# Side-chain swaps in a minibinder for Borreliella burgdorferi RuvA

Target sequence: MINKIHGKVIEKKESSLVLMTTVFEFELLVSAFCLANFNLSDKVELFTYLYTRENELKLFGFLNSDEREIFKELIGVSGVGPRAALRVLSNIRYNEFKEAIDKEDIELVSKIKGIGKKMAGKMFLHLQGKLLINSELESTGLFRFKELEESIVSMGFDRKIVNSKIREAFNLAEFANLKDSEKEQFLFKEVLKRISN

Starting binder: SVVDKIAKEAEKAAAKKAKGLPALTDEMINDKADEVDKAGLSKKEAEELFNRLMKLAAPKYNKTLIKFLRQFIEDAKPSEYGLVILWVLLSLQ

A model of the two together, with the target as the first chain:
Amino acid sequence: MINKIHGKVIEKKESSLVLMTTVFEFELLVSAFCLANFNLSDKVELFTYLYTRENELKLFGFLNSDEREIFKELIGVSGVGPRAALRVLSNIRYNEFKEAIDKEDIELVSKIKGIGKKMAGKMFLHLQGKLLINSELESTGLFRFKELEESIVSMGFDRKIVNSKIREAFNLAEFANLKDSEKEQFLFKEVLKRISN
Amino acid sequence: SVVDKIAKEAEKAAAKKAKGLPALTDEMINDKADEVDKAGLSKKEAEELFNRLMKLAAPKYNKTLIKFLRQFIEDAKPSEYGLVILWVLLSLQ
């Protein structure tokens, strides 16, 4: 619905920023790291997520799309609400959280007040594997990696096989030596060649 | 012509698919791709065939894939014409 908001910080509250746009003031609930990153009068751009519930409407703000995706996945876990998800992101930077998921470091997350081992375990089980592909895309500049997967799946190929072939092509030495402008075309070609045979 | 033959066969397969009938198998698609490679098509002939088949594929494929395929045929070597035609024909399975 609302993807990003550009505005000036006119107020900082305990867990939120108030942004003034051209005509509207928006209050965005944010992590402690996001709060610390900005001062009054800063012009900022935040990724948003509109959370709706029966009688509750809240707008959350994030420094980047990856942090927003982690938040969305966390609130999808049974027993994990927006407050718990935001508490995780306020105690562990999103990239460190991704590493903890990858390394199955449940202890790191379970030490956060209000999370505990049972909830941390549910988070890890739910998130296992879901965040790694997106992290690789962002770190390599391959912002279309998910779109590439969807394109090839639309041709009728199995998603698991497509994902496997993308990873194989990504690890080729020839890929590493390409200009960024050539990388997307190379991945399309290489993956299609591998799964067509 | 090989272009006209393959295009007409693909059009018939698209009509069968629209009626819910079996259209193209993997074997049929591979055979057509091999036929394209053996025909020694010029670039203009390959692009003509691609454009005719893409009319059948475009409603099924997303914009990103269509853009990739169009760029691929533009840059393709003659040895790659069968492969790109194979990829377009997958829309008819």
């Amino acid at each position: 619905m609302i993807n990003k908001i550009h505005g000036k910080v006119i107020e900082k509250k305990e867990s939120s920023l108030v942004l003034m746009t051209t005509v509207f003031e928006f209050e965005l609930l944010v992590s402690a790291f996001c709060l610390a990153n900005f001062n009054l009068s800063d012009k900022v751009e935040l990724f948003t997520y509109l959370y709706t519930r029966e009688n509750e409407l809240k707008l959350f703000g994030f420094l980047n799309s990856d942090e927003r995706e982690i938040f969305k996945e966390l609130i999808g876990v049974s027993g994990v609400g927006p407050r718990a998800a935001l508490r995780v992101l306020s105690n562990i930077r999103y990239n460190e959280f991704k590493e903890a998921i990858d390394k199955e470091d449940i202890e790191l997350v379970s030490k956060i007040k209000g999370i505990g081992k049972k909830m941390a375990g549910k988070m890890f089980l739910h998130l296992q594997g879901k965040l790694l592909i997106n992290s690789e895309l962002e770190s390599t500049g391959l912002f279309r990696f998910k779109e590439l997967e969807e394109s090839i799946v639309s041709m009728g190929f199995d998603r698991k096989i497509v994902n496997s072939k993308i990873r194989e092509a990504f690890n080729l030495a020839e890929f590493a030596n390409l200009k960024d402008s050539e990388k997307e075309q190379f991945l399309f070609k290489e993956v299609l060649k591998r799964i067509s045979n | 012509s090989v272009v006209d033959k393959i295009a007409k066969e693909a059009e018939k397969a698209a009509a069968k698919k629209a009626k819910g009938l079996p259209a193209l198998t993997d074997e049929m698609i591979n055979d057509k791709a091999d036929e394209v490679d053996k025909a020694g098509l010029s670039k203009k002939e390959a692009e003509e065939l691609f454009n005719r088949l893409m009319k059948l594929a475009a409603p099924k494929y997303n914009k990103t894939l269509i853009k990739f395929l169009r760029q691929f045929i533009e840059d393709a070597k003659p040895s790659e014409y069968g492969l790109v035609i194979l990829w377009v024909l997958l829309s008819l399975q």

The target is RuvA, a subunit of the Holliday junction branch migration complex. The site spans two helical stretches, Glu147 to Met155 and Glu184 to Ser196, plus the loop residue Phe157. It mixes nonpolar side chains with serines, a glutamine and charges of both signs. The binder has 93 residues, so every higher residue number below belongs to the target.

All structures and binding outcomes here are computed, and none is measured. Each mutant is built on the incumbent, the best design so far, and compared with it.

## Helix 4 and the loop before it

The first mutant combines Y61L and N62T in the binder's loop with F68L and F72L in helix 4. The starting binder has no reliable placement on the target, so the old residues have no assignable partners. The modelled interaction gets slightly stronger, and the mutant becomes the incumbent.

Leu68 lies against Glu184, Gln185 and Phe188, with a backbone hydrogen bond to Gln185, while Leu72 meets Phe188 and Lys189. Thr62 grazes Ser151, and Leu61 has no consistent partner. Leucines may fit around Phe188 more easily than rigid rings do, but this comparison cannot apportion credit among four swaps.

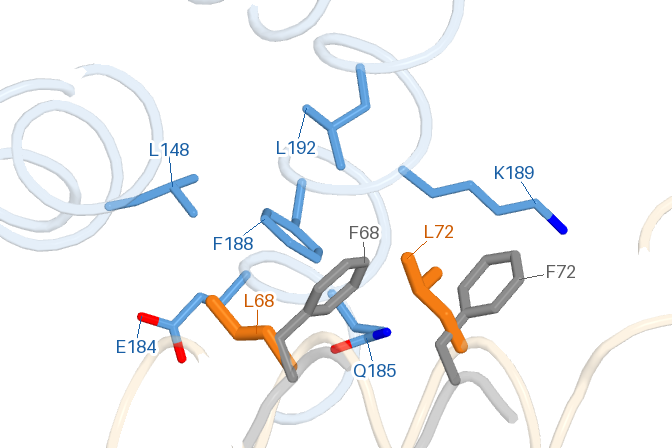
F68L and F72L near target Gln185, Phe188 and Lys189, with old side chains in gray, new ones in orange and target residues in blue. These views use one predicted model apiece and draw its polar contacts as dashes; the text counts only contacts that most of the models share.

## Opposite the target's Phe188 and Lys189

E80Q neutralizes a helix 5 glutamate that forms a salt bridge with Lys189. The result is a predicted loss, and Glu80 stays. The mutant no longer docks convincingly. Since glutamine is nearly the same size, the negative charge is probably what matters.

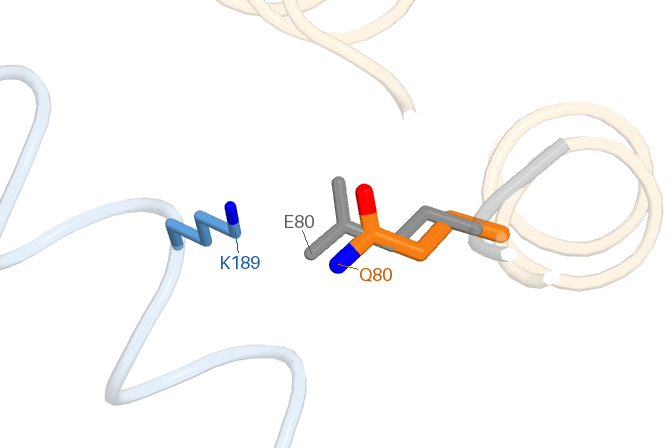
E80Q beside target Lys189.

L68S puts a small polar residue where leucine touches Glu184, Gln185 and Phe188. This mutant is a poorer predicted binder and is set aside. Its position on the target is also uncertain, which suggests that the nonpolar bulk of Leu68 helps seat helix 4.

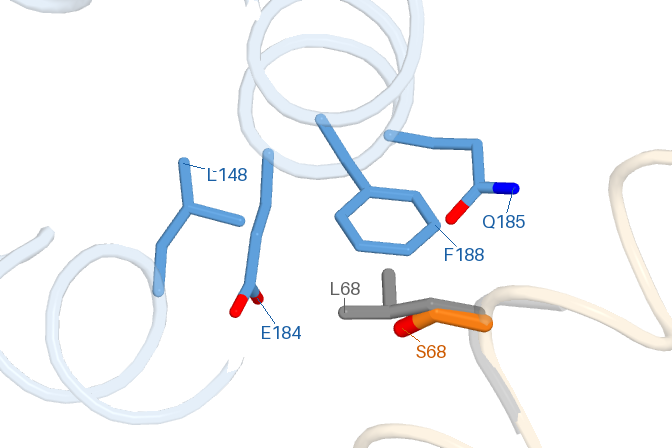
L68S with target Leu148, Glu184, Gln185 and Phe188.

L65A trims a helix 4 leucine that rests on Ser151, Met155 and Phe188. The predicted gain is large, and Ala65 is carried forward. Alanine keeps only Ser151 as a partner, adding a backbone hydrogen bond to it. Gln71 loses Gln185, but the loop engages: Leu61 reaches Met155, and Thr62 settles against Ser151 with a backbone hydrogen bond to Ser154. The leucine probably acts as a wedge, making contacts of its own while holding its neighbors away.

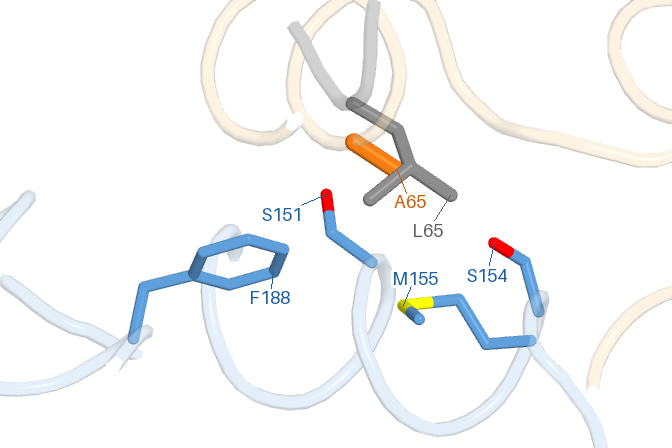
L65A among target Ser151, Ser154, Met155 and Phe188.

## Along helix 5

L83Q replaces a leucine that has no lasting contact with the target. The score is essentially level, so the incumbent stands. Gln83 only brushes Ser196 and Asn197, as might be expected at the rim of the site. Among several shifts elsewhere, the Ala65 backbone bond to Ser151 disappears, so that bond seems dispensable.

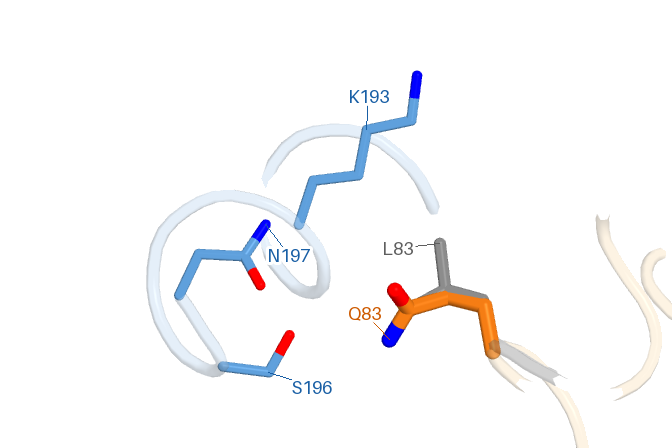
L83Q near target Lys193, Ser196 and Asn197.

W87N changes a tryptophan that spreads across Lys189, Leu192 and Lys193 and hydrogen-bonds to Ser196. The modelled interaction gets much weaker, and Trp87 is retained. Asparagine preserves the Ser196 bond and the Leu192 contact but misses both lysines, and Thr62 comes away from Ser151 and Ser154. Lysine has a long hydrocarbon stem, and covering two of these is plausibly much of the indole ring's value.

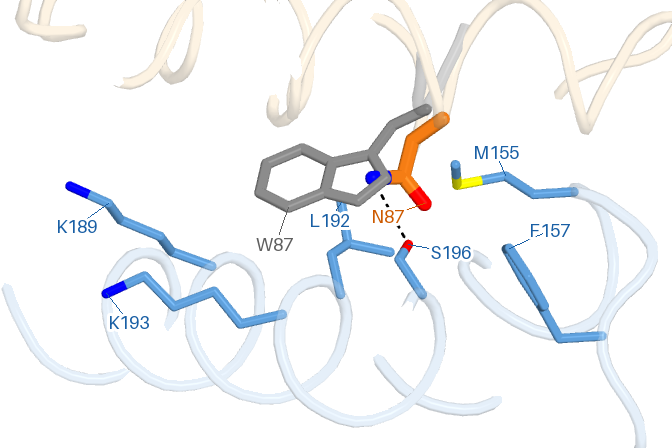
W87N facing target Lys189, Leu192, Lys193 and Ser196.

## Around the target's Ser151 and Ser154

K60Y places a ring in helix 3, where the lysine just skims Ser154. The swap is expected to hurt and is dropped. Tyrosine makes the same marginal contact, while Thr62 loses its hold on both serines and Ala65 loses its backbone bond. The bulky ring may disturb the adjoining loop.

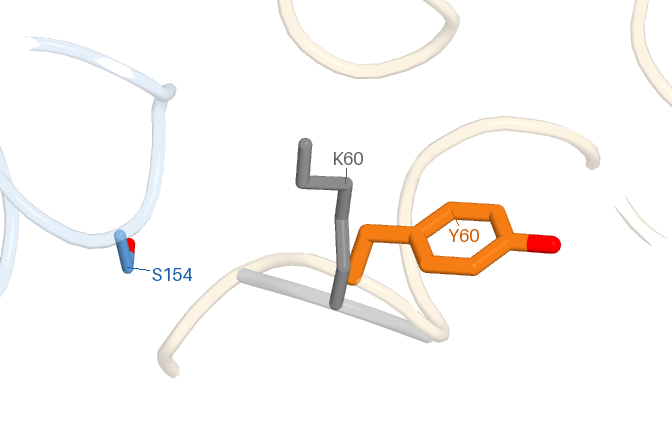
K60Y next to target Ser154.

T64Q lengthens a helix 4 residue that hydrogen-bonds to Glu147 and sits against both Glu147 and Ser151. Predicted binding is about unchanged, and Thr64 remains. Glutamine keeps both packing contacts and hydrogen-bonds to Ser151, Glu184 and the backbone of Leu148. However, the salt bridge from Lys67 to Glu184 goes, as does the Ala65 backbone bond, so gains and losses may cancel.

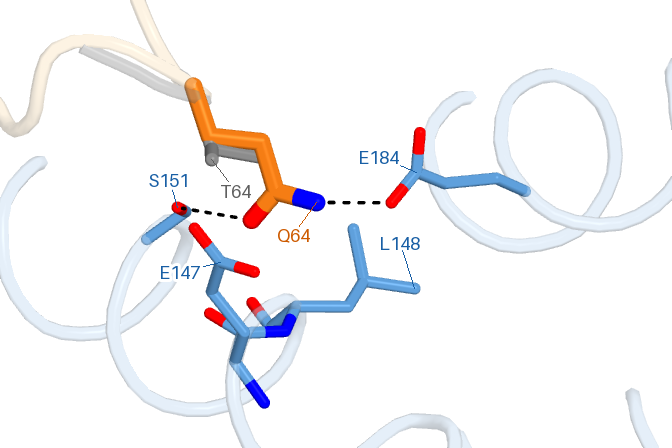
T64Q with target Glu147, Leu148, Ser151 and Glu184.

T64S removes the methyl group from that same threonine beside Glu147 and Ser151. The mutant is inferior by the score and is not kept. Serine still touches Glu147, but its hydrogen bond moves to Ser151, against which it no longer packs. Thr62 again loses its contacts. Threonine and glutamine both offer more carbon surface, so this position may need enough bulk to rest on both target residues.

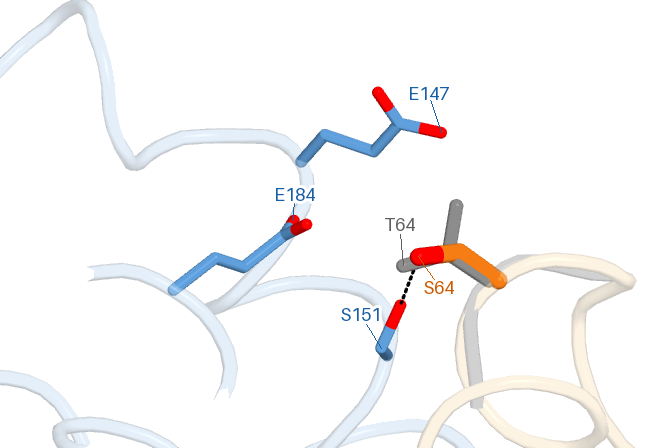
T64S near target Glu147, Ser151 and Glu184.

## Beside the target's Ser196

W87Y sets a smaller aromatic residue where tryptophan contacts Lys189, Leu192, Lys193 and Ser196. A predicted loss follows, leaving the incumbent in place. Tyrosine touches Leu192 and hydrogen-bonds to the backbone of Lys193, but gives up the lysine packing and the Ser196 bond. Leu68 and Leu72 also each lose an interaction with Gln185. A polar aromatic group apparently cannot stand in for the broader indole.

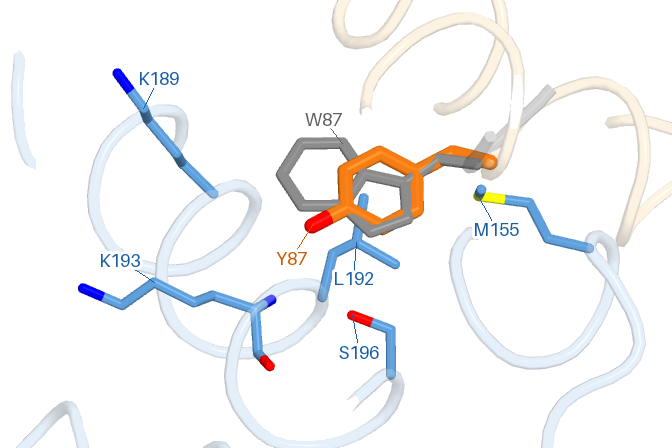
W87Y opposite target Lys189, Leu192, Lys193 and Ser196.

L86K alters the neighboring leucine, which is only in glancing contact with Ser196. This mutant is slightly superior by the score and takes over as incumbent. Lys86 hydrogen-bonds to the backbone of Ser196. Its flexible chain ends in a donor that leucine lacks, a likely source of the small gain.

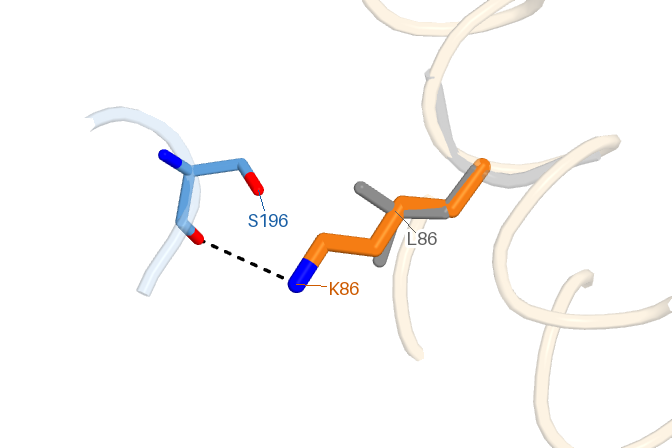
L86K beside target Ser196.

## Across the loop and helices 3 and 5

T62N restores the starting residue where threonine lies against Ser151, hydrogen-bonds to it and makes a backbone bond to Ser154. The modelled interaction weakens, so Thr62 stays. Asparagine makes the same set of contacts, which leaves the loss unexplained. One possibility is that the branched threonine holds the loop in a more suitable shape.

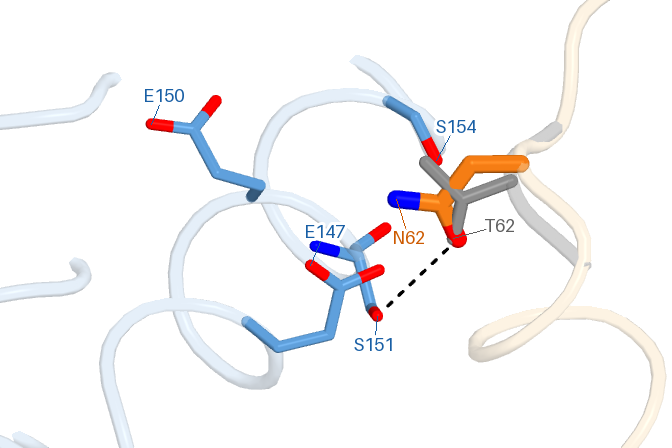
T62N among target Glu147, Glu150, Ser151 and Ser154.

W87L substitutes an aliphatic side chain for the indole that spans Lys189, Leu192 and Lys193 and bonds to Ser196. It gives a far poorer predicted binder and is discarded. Leucine reaches only Leu192. Thr62 and Leu68 also lose contacts, and new ones from Ala65 and Asp75 evidently do not compensate. Hydrophobicity alone seems insufficient here.

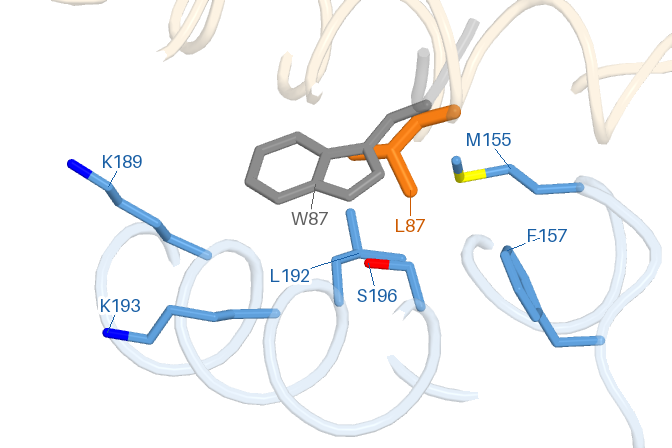
W87L with target Lys189, Leu192, Lys193 and Ser196.

L90M exchanges the helix 5 leucine that leans on Phe157. The score hardly moves, and Leu90 is kept. Methionine holds Phe157 and adds Ser196, while Gln185 trades interactions with Leu68 and Leu72 for a hydrogen bond with Asp75. Either medium-sized nonpolar residue appears to suit the phenyl ring.

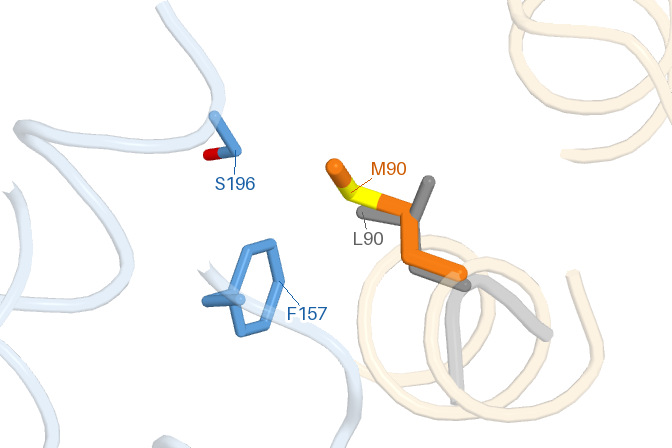
L90M near target Phe157 and Ser196.

K60R keeps the positive charge at the position that lightly touches Ser154. The prediction is neutral, and the incumbent is unchanged. Arginine is just as peripheral, although Thr64 packing on Glu147 and the Leu68 backbone bond are lost. Thr62 keeps its contacts, as it does not with tyrosine, so a flexible, charged residue may be easier for the loop to accommodate.

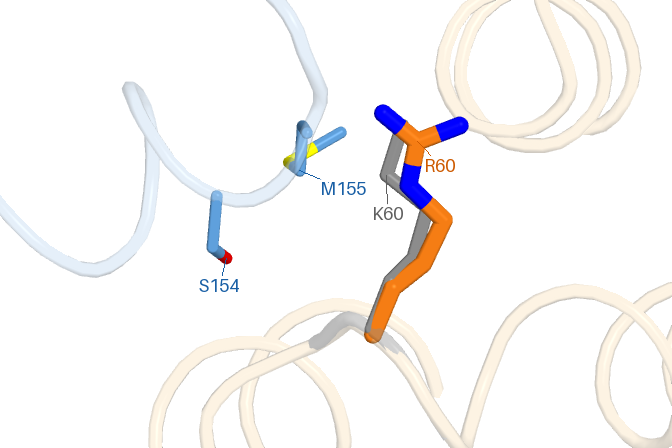
K60R beside target Ser154 and Met155.

Another mutant combines L21G, E47D, K63S and W87F. Leu21 in a loop, Glu47 in helix 3 and Lys63 in helix 4 have no regular target partners, whereas Trp87 engages Lys189, Leu192, Lys193 and Ser196. Together the swaps bring a predicted loss, and none is adopted.

Gly21, Asp47 and Ser63 likewise make no steady contact. Phe87 covers Leu192 and Lys193 but lacks Lys189 and the Ser196 bond. Other helix 5 residues pick up contacts, and Thr62 stops packing against Ser151. The loss fits the other replacements of Trp87, though the accompanying swaps could also affect the binder's fold.

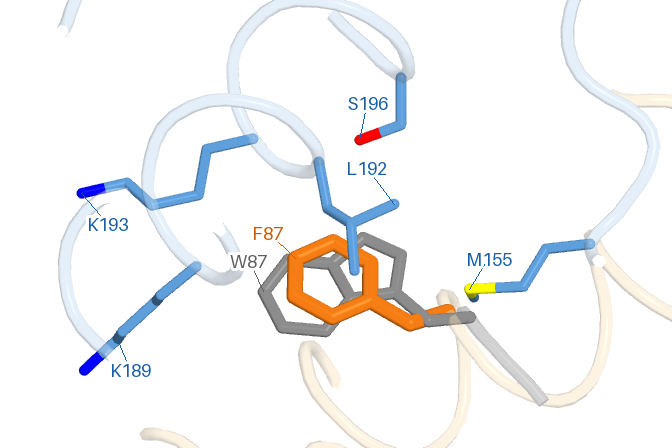
W87F facing target Lys189, Leu192, Lys193 and Ser196.

## The whole interface

The best design carries Y61L, N62T, L65A, F68L, F72L and L86K. It is a far better predicted binder than the start, and its interface is modelled with moderate confidence.

Final binder: SVVDKIAKEAEKAAAKKAKGLPALTDEMINDKADEVDKAGLSKKEAEELFNRLMKLAAPKLTKTAIKLLRQLIEDAKPSEYGLVIKWVLLSLQ

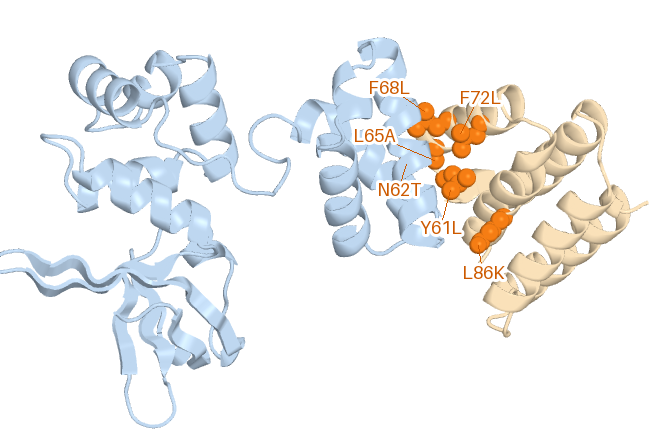
The final complex, with the target in pale blue, the binder in pale orange and side chains that differ from the start as orange spheres.

The predictions favor a nonpolar core, with binder Leu68, Leu69 and Leu72 around target Phe188, Leu61 and Leu69 on Met155, and leucine or methionine at position 90 against Phe157. On helix 5 they favor a negative charge at 80 for Lys189 and tryptophan at 87 to cover Leu192 and the two lysine stems while bonding to Ser196. Lysine at 86 adds a little. Near target Ser151 and Ser154 they favor a close fit, with a small alanine at 65, threonine at 62, and threonine or glutamine at 64.

The changes expected to hurt are leucine's bulk at 65, serine at 64 or 68, asparagine at 62, tyrosine at 60, loss of the charge at 80, and a smaller side chain at 87.